# Reading a nanobody interface with C-lysozyme inhibitor

The starting design is a 113-residue nanobody that sits on C-lysozyme inhibitor from Alcaligenaceae using its CDR loops and some neighbouring framework. Every structure and outcome here comes from computer prediction, and real binding may differ.

Target sequence: MNKAFQISILALSTLLTAPATAAEIDGKNITEAAGADNALAAEFQRIMKPITPDAPWVESFGVTTTPEIEAVGGKVYDVYRGCKPNDCPTEVYVLLYDRENNKFVSGAFIRSQFKDLTLTESAITWLGDTNTVRAGAIGKHLY

Starting design: DVQLVESGGGLVQPGGSLRLSCAASESILGNNAMAWYRQGPGEQRELVAVIFVDDTTKYADSVKGRFTISRDNAKNMVYLLMSNLRPEDTAVYYCNRFLGGPWGQGTQVTVSS

Numbering is sequential along each chain and follows no antibody scheme. In CDR1, binder Asn31 lies against target Thr65 and Thr66. In CDR2, Asp54 hydrogen-bonds to the backbone of the target's Asn86–Cys88 loop, while Lys58 rests on target Pro89, Phe114 and Leu117. Framework Lys64 forms a salt bridge with target Asp116, and CDR3's Phe98 and Leu99 meet target Tyr143.

Each design mutates the incumbent, the best binder so far, and is compared with it.

## 1. K58R+Y59T

Problem: Would ordering K58R+Y59T give us a better binder?

Solution: No, it is predicted to be worse. Arg58 only grazes the target's Pro89, Phe114 and Leu117, where lysine lay snugly, and binder Thr56 loses its contact with Pro89. Position 59 is marginal before and after. The broad, charged tip of arginine may suit this nonpolar patch poorly, though neither mutation is tested alone.

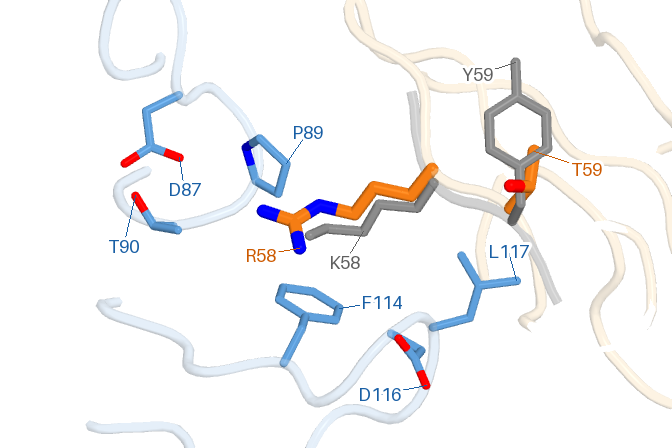
K58R+Y59T near target Pro89, Phe114 and Leu117, with old side chains gray, new ones orange and target residues blue. In every panel, a dashed line is a polar contact in that particular model; a bond that most other predictions lack is treated as absent in the text.

## 2. N31W+D54F+Y59M

Problem: Is N31W+D54F+Y59M affinity-enhancing, affinity-reducing or neutral?

Solution: Strongly affinity-reducing, by prediction, with no reliable placement on the target. Binder Asn31 hydrogen-bonded to target Thr66, and Asp54 to the Asn86–Cys88 loop. Bulky aromatics plausibly disrupt these polar fits, but we cannot divide the blame among the mutations.

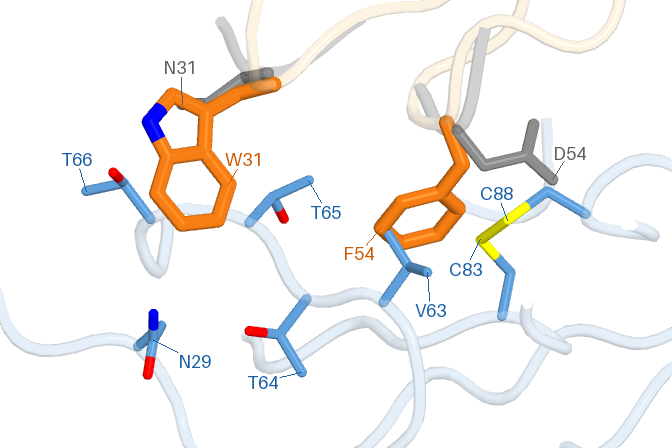
D54F and N31W laid onto the incumbent's pose, near target Val63, Thr65, Thr66 and Cys88.

## 3. N31R+Y59A

Problem: Does N31R+Y59A gain or lose affinity?

Solution: It is expected to lose affinity. Binder Arg31 keeps the hydrogen bonds to target Thr66 and Arg81 and reaches Glu68, but gives up asparagine's close fit against Thr65 and Thr66. Ala59, like the tyrosine, merely brushes target Asp116 and Leu117. The lost fit may matter, although the contacts do not settle the cause.

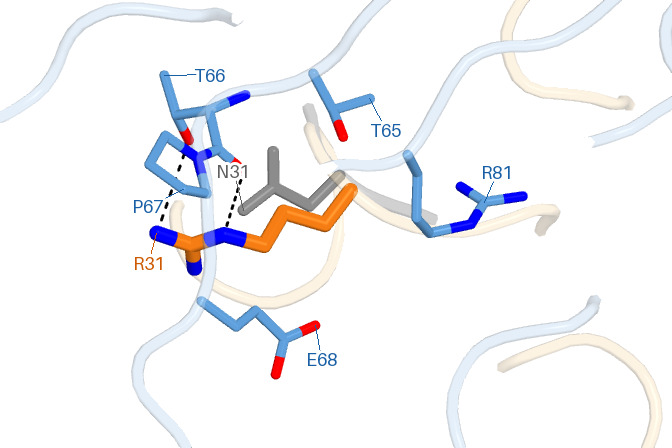
N31R beside target Thr65, Thr66, Glu68 and Arg81.

## 4. K58L+F98L

Problem: What happens to binding with K58L+F98L?

Solution: It is predicted to go up, and this design becomes the incumbent. Leu58 covers the same target residues as lysine, Pro89, Phe114 and Leu117, without bringing a charge to a hydrophobic surface. In CDR3, Leu98 makes less contact with target Tyr143 than phenylalanine did. Binder Val53 also gains contact with target Val63, and Thr56 with Asn86. Leu58 is the likelier contributor, but that is an inference.

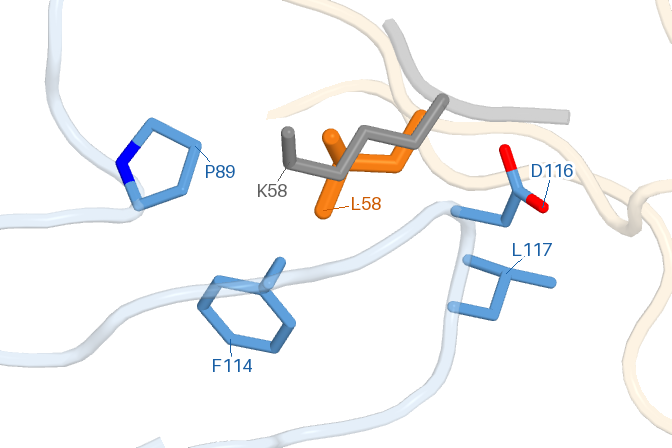
K58L beside target Pro89, Phe114, Asp116 and Leu117.

## 5. D54Y+L99W

Problem: Would D54Y+L99W be a better binder to order?

Solution: No, it is modelled as far worse, and no dependable complex emerges. Binder Leu99 had only glancing contact with target Lys140 and Tyr143, whereas Asp54 was hydrogen-bonded into a loop. Suspicion falls on losing the aspartate, though the large tryptophan could also interfere.

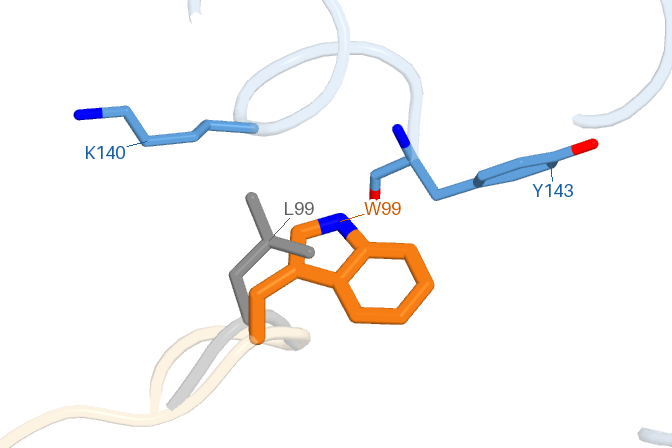
L99W laid onto the incumbent's pose, near target Lys140 and Tyr143.

## 6. L99N

Problem: How should we classify L99N: enhancing, reducing or neutral?

Solution: It is computed to be affinity-enhancing, and Asn99 joins the incumbent. Where leucine skimmed target Lys140 and Tyr143, asparagine hydrogen-bonds to the Tyr143 backbone. This mutation stands alone, so it earns the credit. A small polar side chain apparently serves this spot better than a loosely placed greasy one.

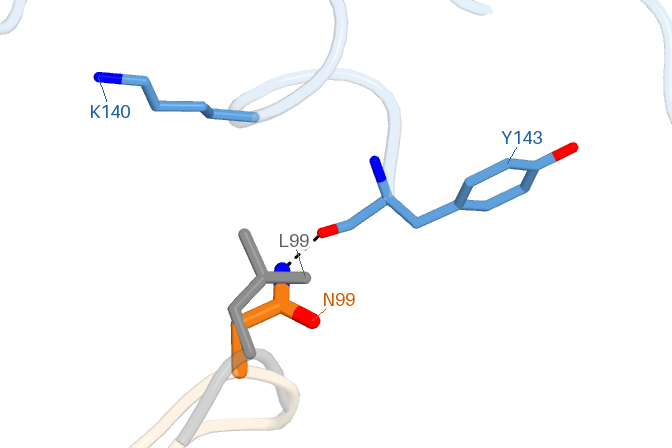
L99N near target Lys140 and Tyr143.

## 7. N31G+T56S+L58K

Problem: Is affinity gained or lost with N31G+T56S+L58K?

Solution: A large loss is predicted. Gly31 gives up the hydrogen bonds to target Thr66, Ser56 loses threonine's contact with target Asn86, and binder Asn99 lets go of Tyr143. Lys58 still lies on target Pro89 and Phe114, but returns a charge to that patch. Several small losses may add up.

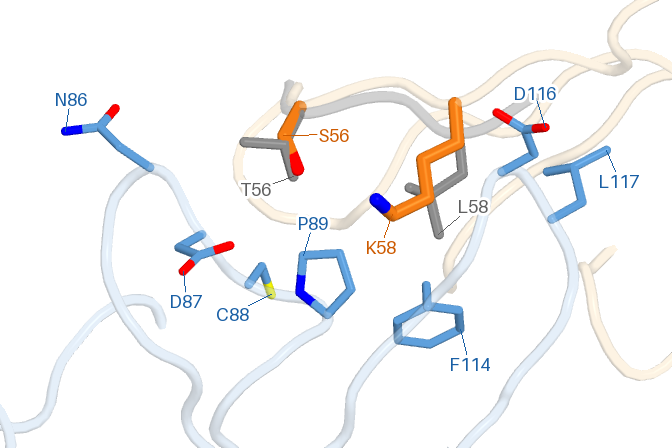
L58K and T56S near target Asn86, Cys88, Pro89 and Phe114.

## 8. D54E+L58V+Y59R

Problem: Where does binding go with D54E+L58V+Y59R?

Solution: It likely falls sharply, and the prediction finds no convincing pose. Glutamate keeps Asp54's charge but adds a carbon, which could misalign it with the target's Asn86–Cys88 backbone. Valine shortens the side chain over target Pro89 and Phe114. Arginine replaces Tyr59, whose backbone in the incumbent bonds to that of target Leu117. Any of these could contribute.

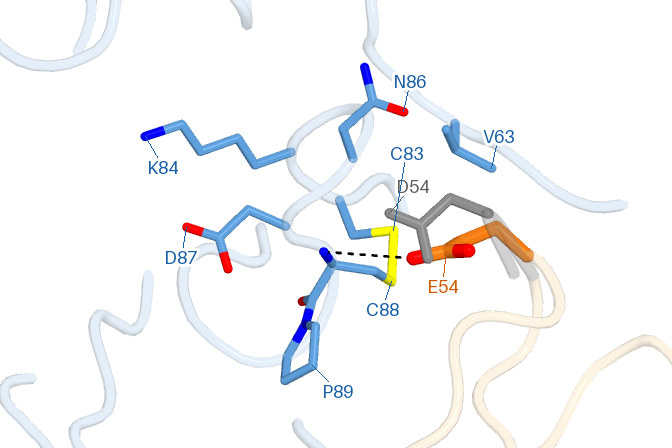
D54E beside target Val63, Asn86, Asp87 and Cys88.

## 9. D54S

Problem: Would ordering D54S improve on the incumbent?

Solution: No, we expect a far worse binder, with no trustworthy docking. Here position 54 is finally isolated. Aspartate nestles against target Val63, Asn86 and Cys88 while bonding to the loop backbone. Serine is polar too, but its short hydroxyl probably cannot replace a carboxylate that accepts hydrogen bonds from several directions.

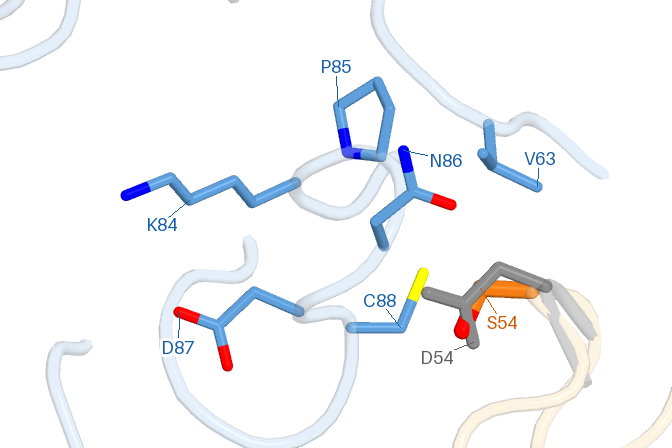
D54S laid onto the incumbent's pose, near target Val63 and Asn86–Cys88.

## 10. N31Q+D54N

Problem: Does N31Q+D54N count as enhancing, reducing or neutral?

Solution: The prediction is strongly affinity-reducing, again without a settled pose. Glutamine lengthens the binder side chain that fitted target Thr65 and Thr66. Asn54 keeps aspartate's shape, but trades an accepting oxygen for a donor and loses the charge. The target loop seems to need the carboxylate itself, although Gln31 clouds the comparison.

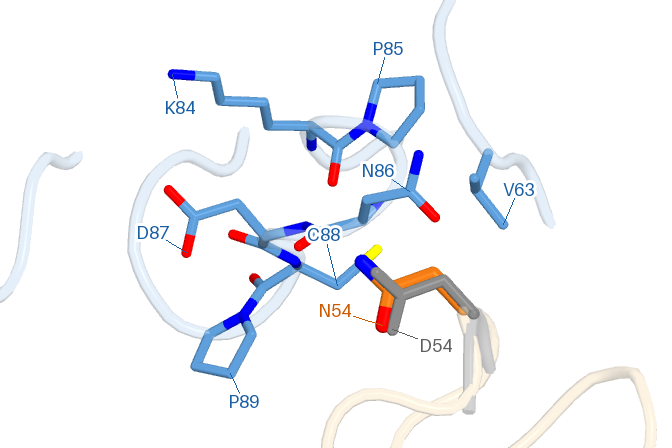
D54N laid onto the incumbent's pose, near target Val63 and Asn86–Pro89.

## 11. N32Y+V53I+Y59R

Problem: Does affinity rise or fall with N32Y+V53I+Y59R?

Solution: It is predicted to rise, and all three mutations carry forward. Binder Asn32 had no consistent partner, whereas the longer Tyr32 hydrogen-bonds to target Glu68. Ile53 keeps valine's contacts with target Val63 and Thr65 and extends to Cys83. Arg59 loses the backbone bond to target Leu117, while binder Lys64 settles against Asp116. The added reach at 32 and 53 is a plausible explanation, though neither is isolated.

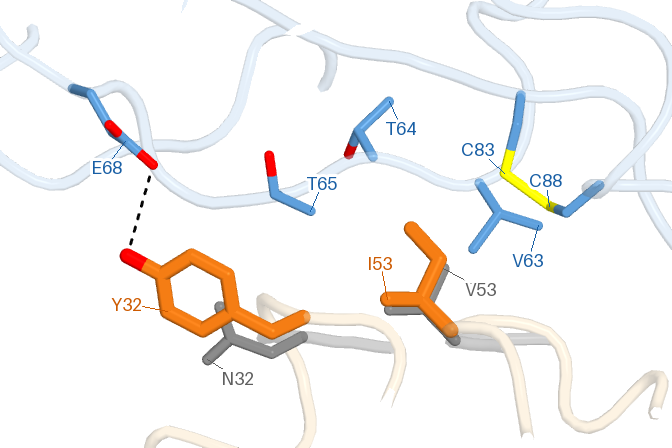
V53I and N32Y near target Val63, Thr65, Glu68 and Cys83.

## 12. N31V+F52W

Problem: What does N31V+F52W do to binding?

Solution: Predicted binding stays about level, so the incumbent remains. Val31 loses the hydrogen bonds to target Thr66. In CDR2, Trp52 keeps phenylalanine's contact with target Pro89 and adds Cys88. Binder Tyr32 also moves snugly against target Glu68, and Val50 against Leu117. Gains may offset losses, and Asn31 is evidently not indispensable.

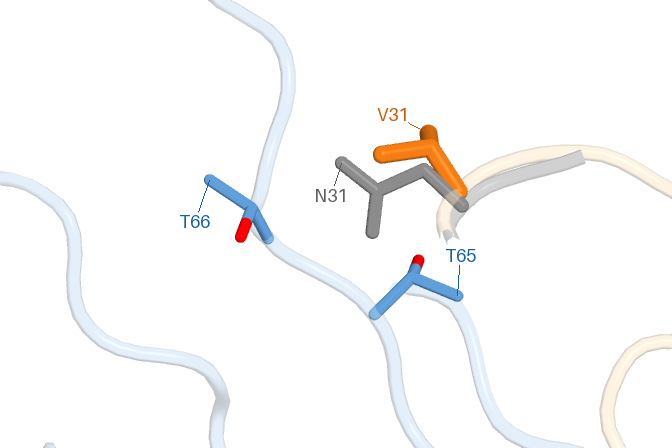
N31V beside target Thr65 and Thr66.

## 13. L58G

Problem: Would we get a better binder by ordering L58G?

Solution: No, it is computed to be far worse. Glycine leaves target Pro89 and Phe114 without leucine's cover, and binder Lys64 loosens against target Asp116. New contacts from binder Phe52 and Ile53 to target Cys88 do not compensate. This lone mutation suggests that the patch needs filling, though glycine's flexibility may also cost something.

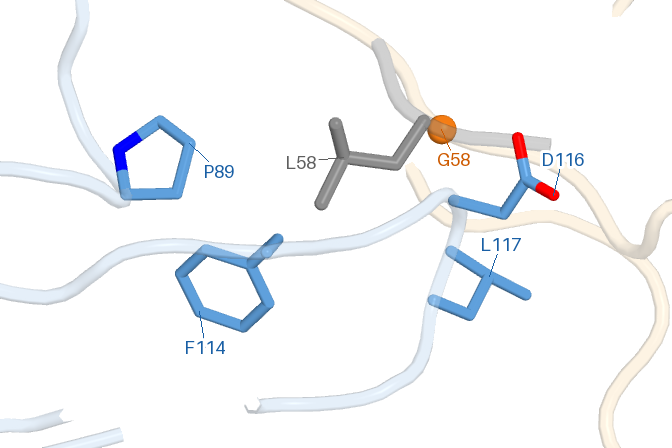
L58G near target Pro89, Phe114 and Leu117.

## 14. F52R+R59H

Problem: Which label fits F52R+R59H: enhancing, reducing or neutral?

Solution: Strongly affinity-reducing is the prediction, and the binder finds no credible placement. Phe52 rested on target Pro89, a typical aromatic–proline pairing, while Arg59 only skirted target Asp116 and Leu117. Exchanging the ring for a charge is the likelier cause, but His59 is not excluded.

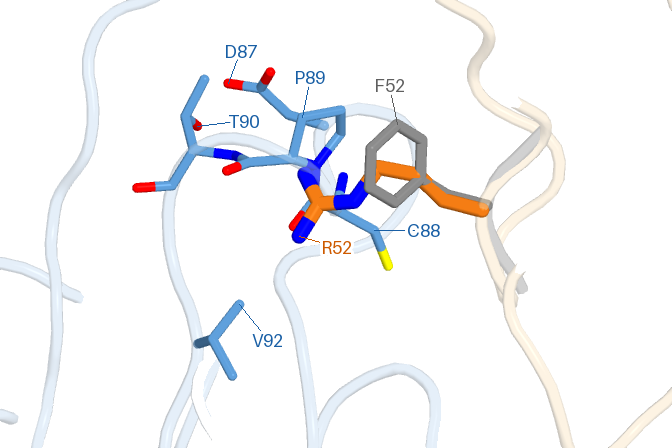
F52R laid onto the incumbent's pose, near target Asp87, Cys88 and Pro89.

## 15. N31Y+Y32F+T56S

Problem: Does N31Y+Y32F+T56S gain affinity or lose it?

Solution: It is expected to lose a great deal. Tyr31 keeps contact with target Thr65 but drops the bonds to Thr66. Phe32 lacks the hydroxyl for bonding to target Glu68, and Ser56 again loses target Asn86. Binder Phe52 gains contact with target Cys88, apparently too little to cover these combined losses.

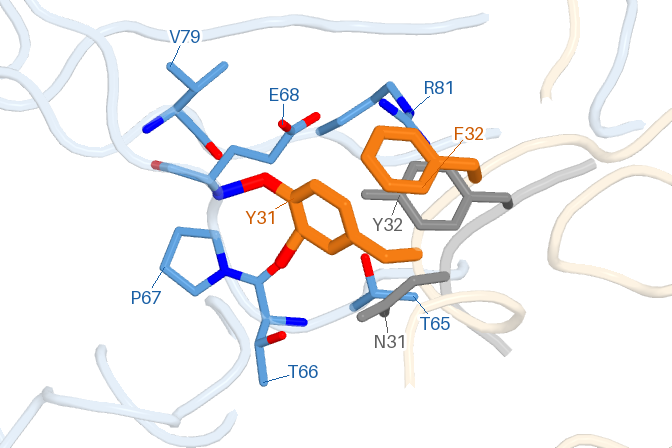
N31Y and Y32F near target Thr65, Thr66 and Glu68.

## What this target asks of a binder

The best overall is design 11, carrying N32Y+V53I+K58L+Y59R+F98L+L99N. It is predicted to bind far better than the start, with moderate confidence in its interface.

Final design: DVQLVESGGGLVQPGGSLRLSCAASESILGNYAMAWYRQGPGEQRELVAVIFIDDTTLRADSVKGRFTISRDNAKNMVYLLMSNLRPEDTAVYYCNRLNGGPWGQGTQVTVSS

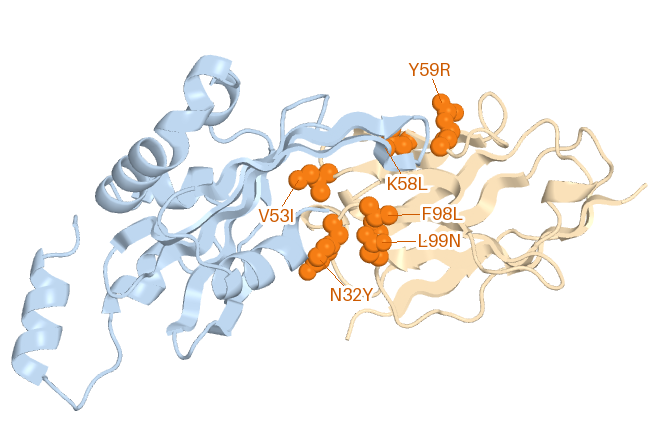
The final complex, with the target pale blue, the binder pale orange and side chains that differ from the start as orange spheres.

Above all, the predictions favor binder Asp54 against the target's Asn86–Cys88 backbone. Every design that replaces it, even with glutamate or asparagine, loses its pose, though only serine is tested alone. Around it they favor hydrophobic side chains: an aromatic at 52 on target Pro89, isoleucine at 53 against Val63, Thr65 and Cys83, and leucine at 58 over Pro89 and Phe114.

At the edges, they favor well-placed polar groups: binder Asn31 at target Thr66, Tyr32 at Glu68 and Thr56 beside Asn86, with the unmutated Lys64 paired to Asp116. Asn99 helps when introduced, although its bond to target Tyr143 is not among the final model's firm contacts. The evidence at 59 and 98 is inconclusive.

The predictions argue against replacing Asp54 or stripping the side chain from 58. More tentatively, they disfavor charges at 52 and 58, serine at 56, and glycine or large side chains at 31.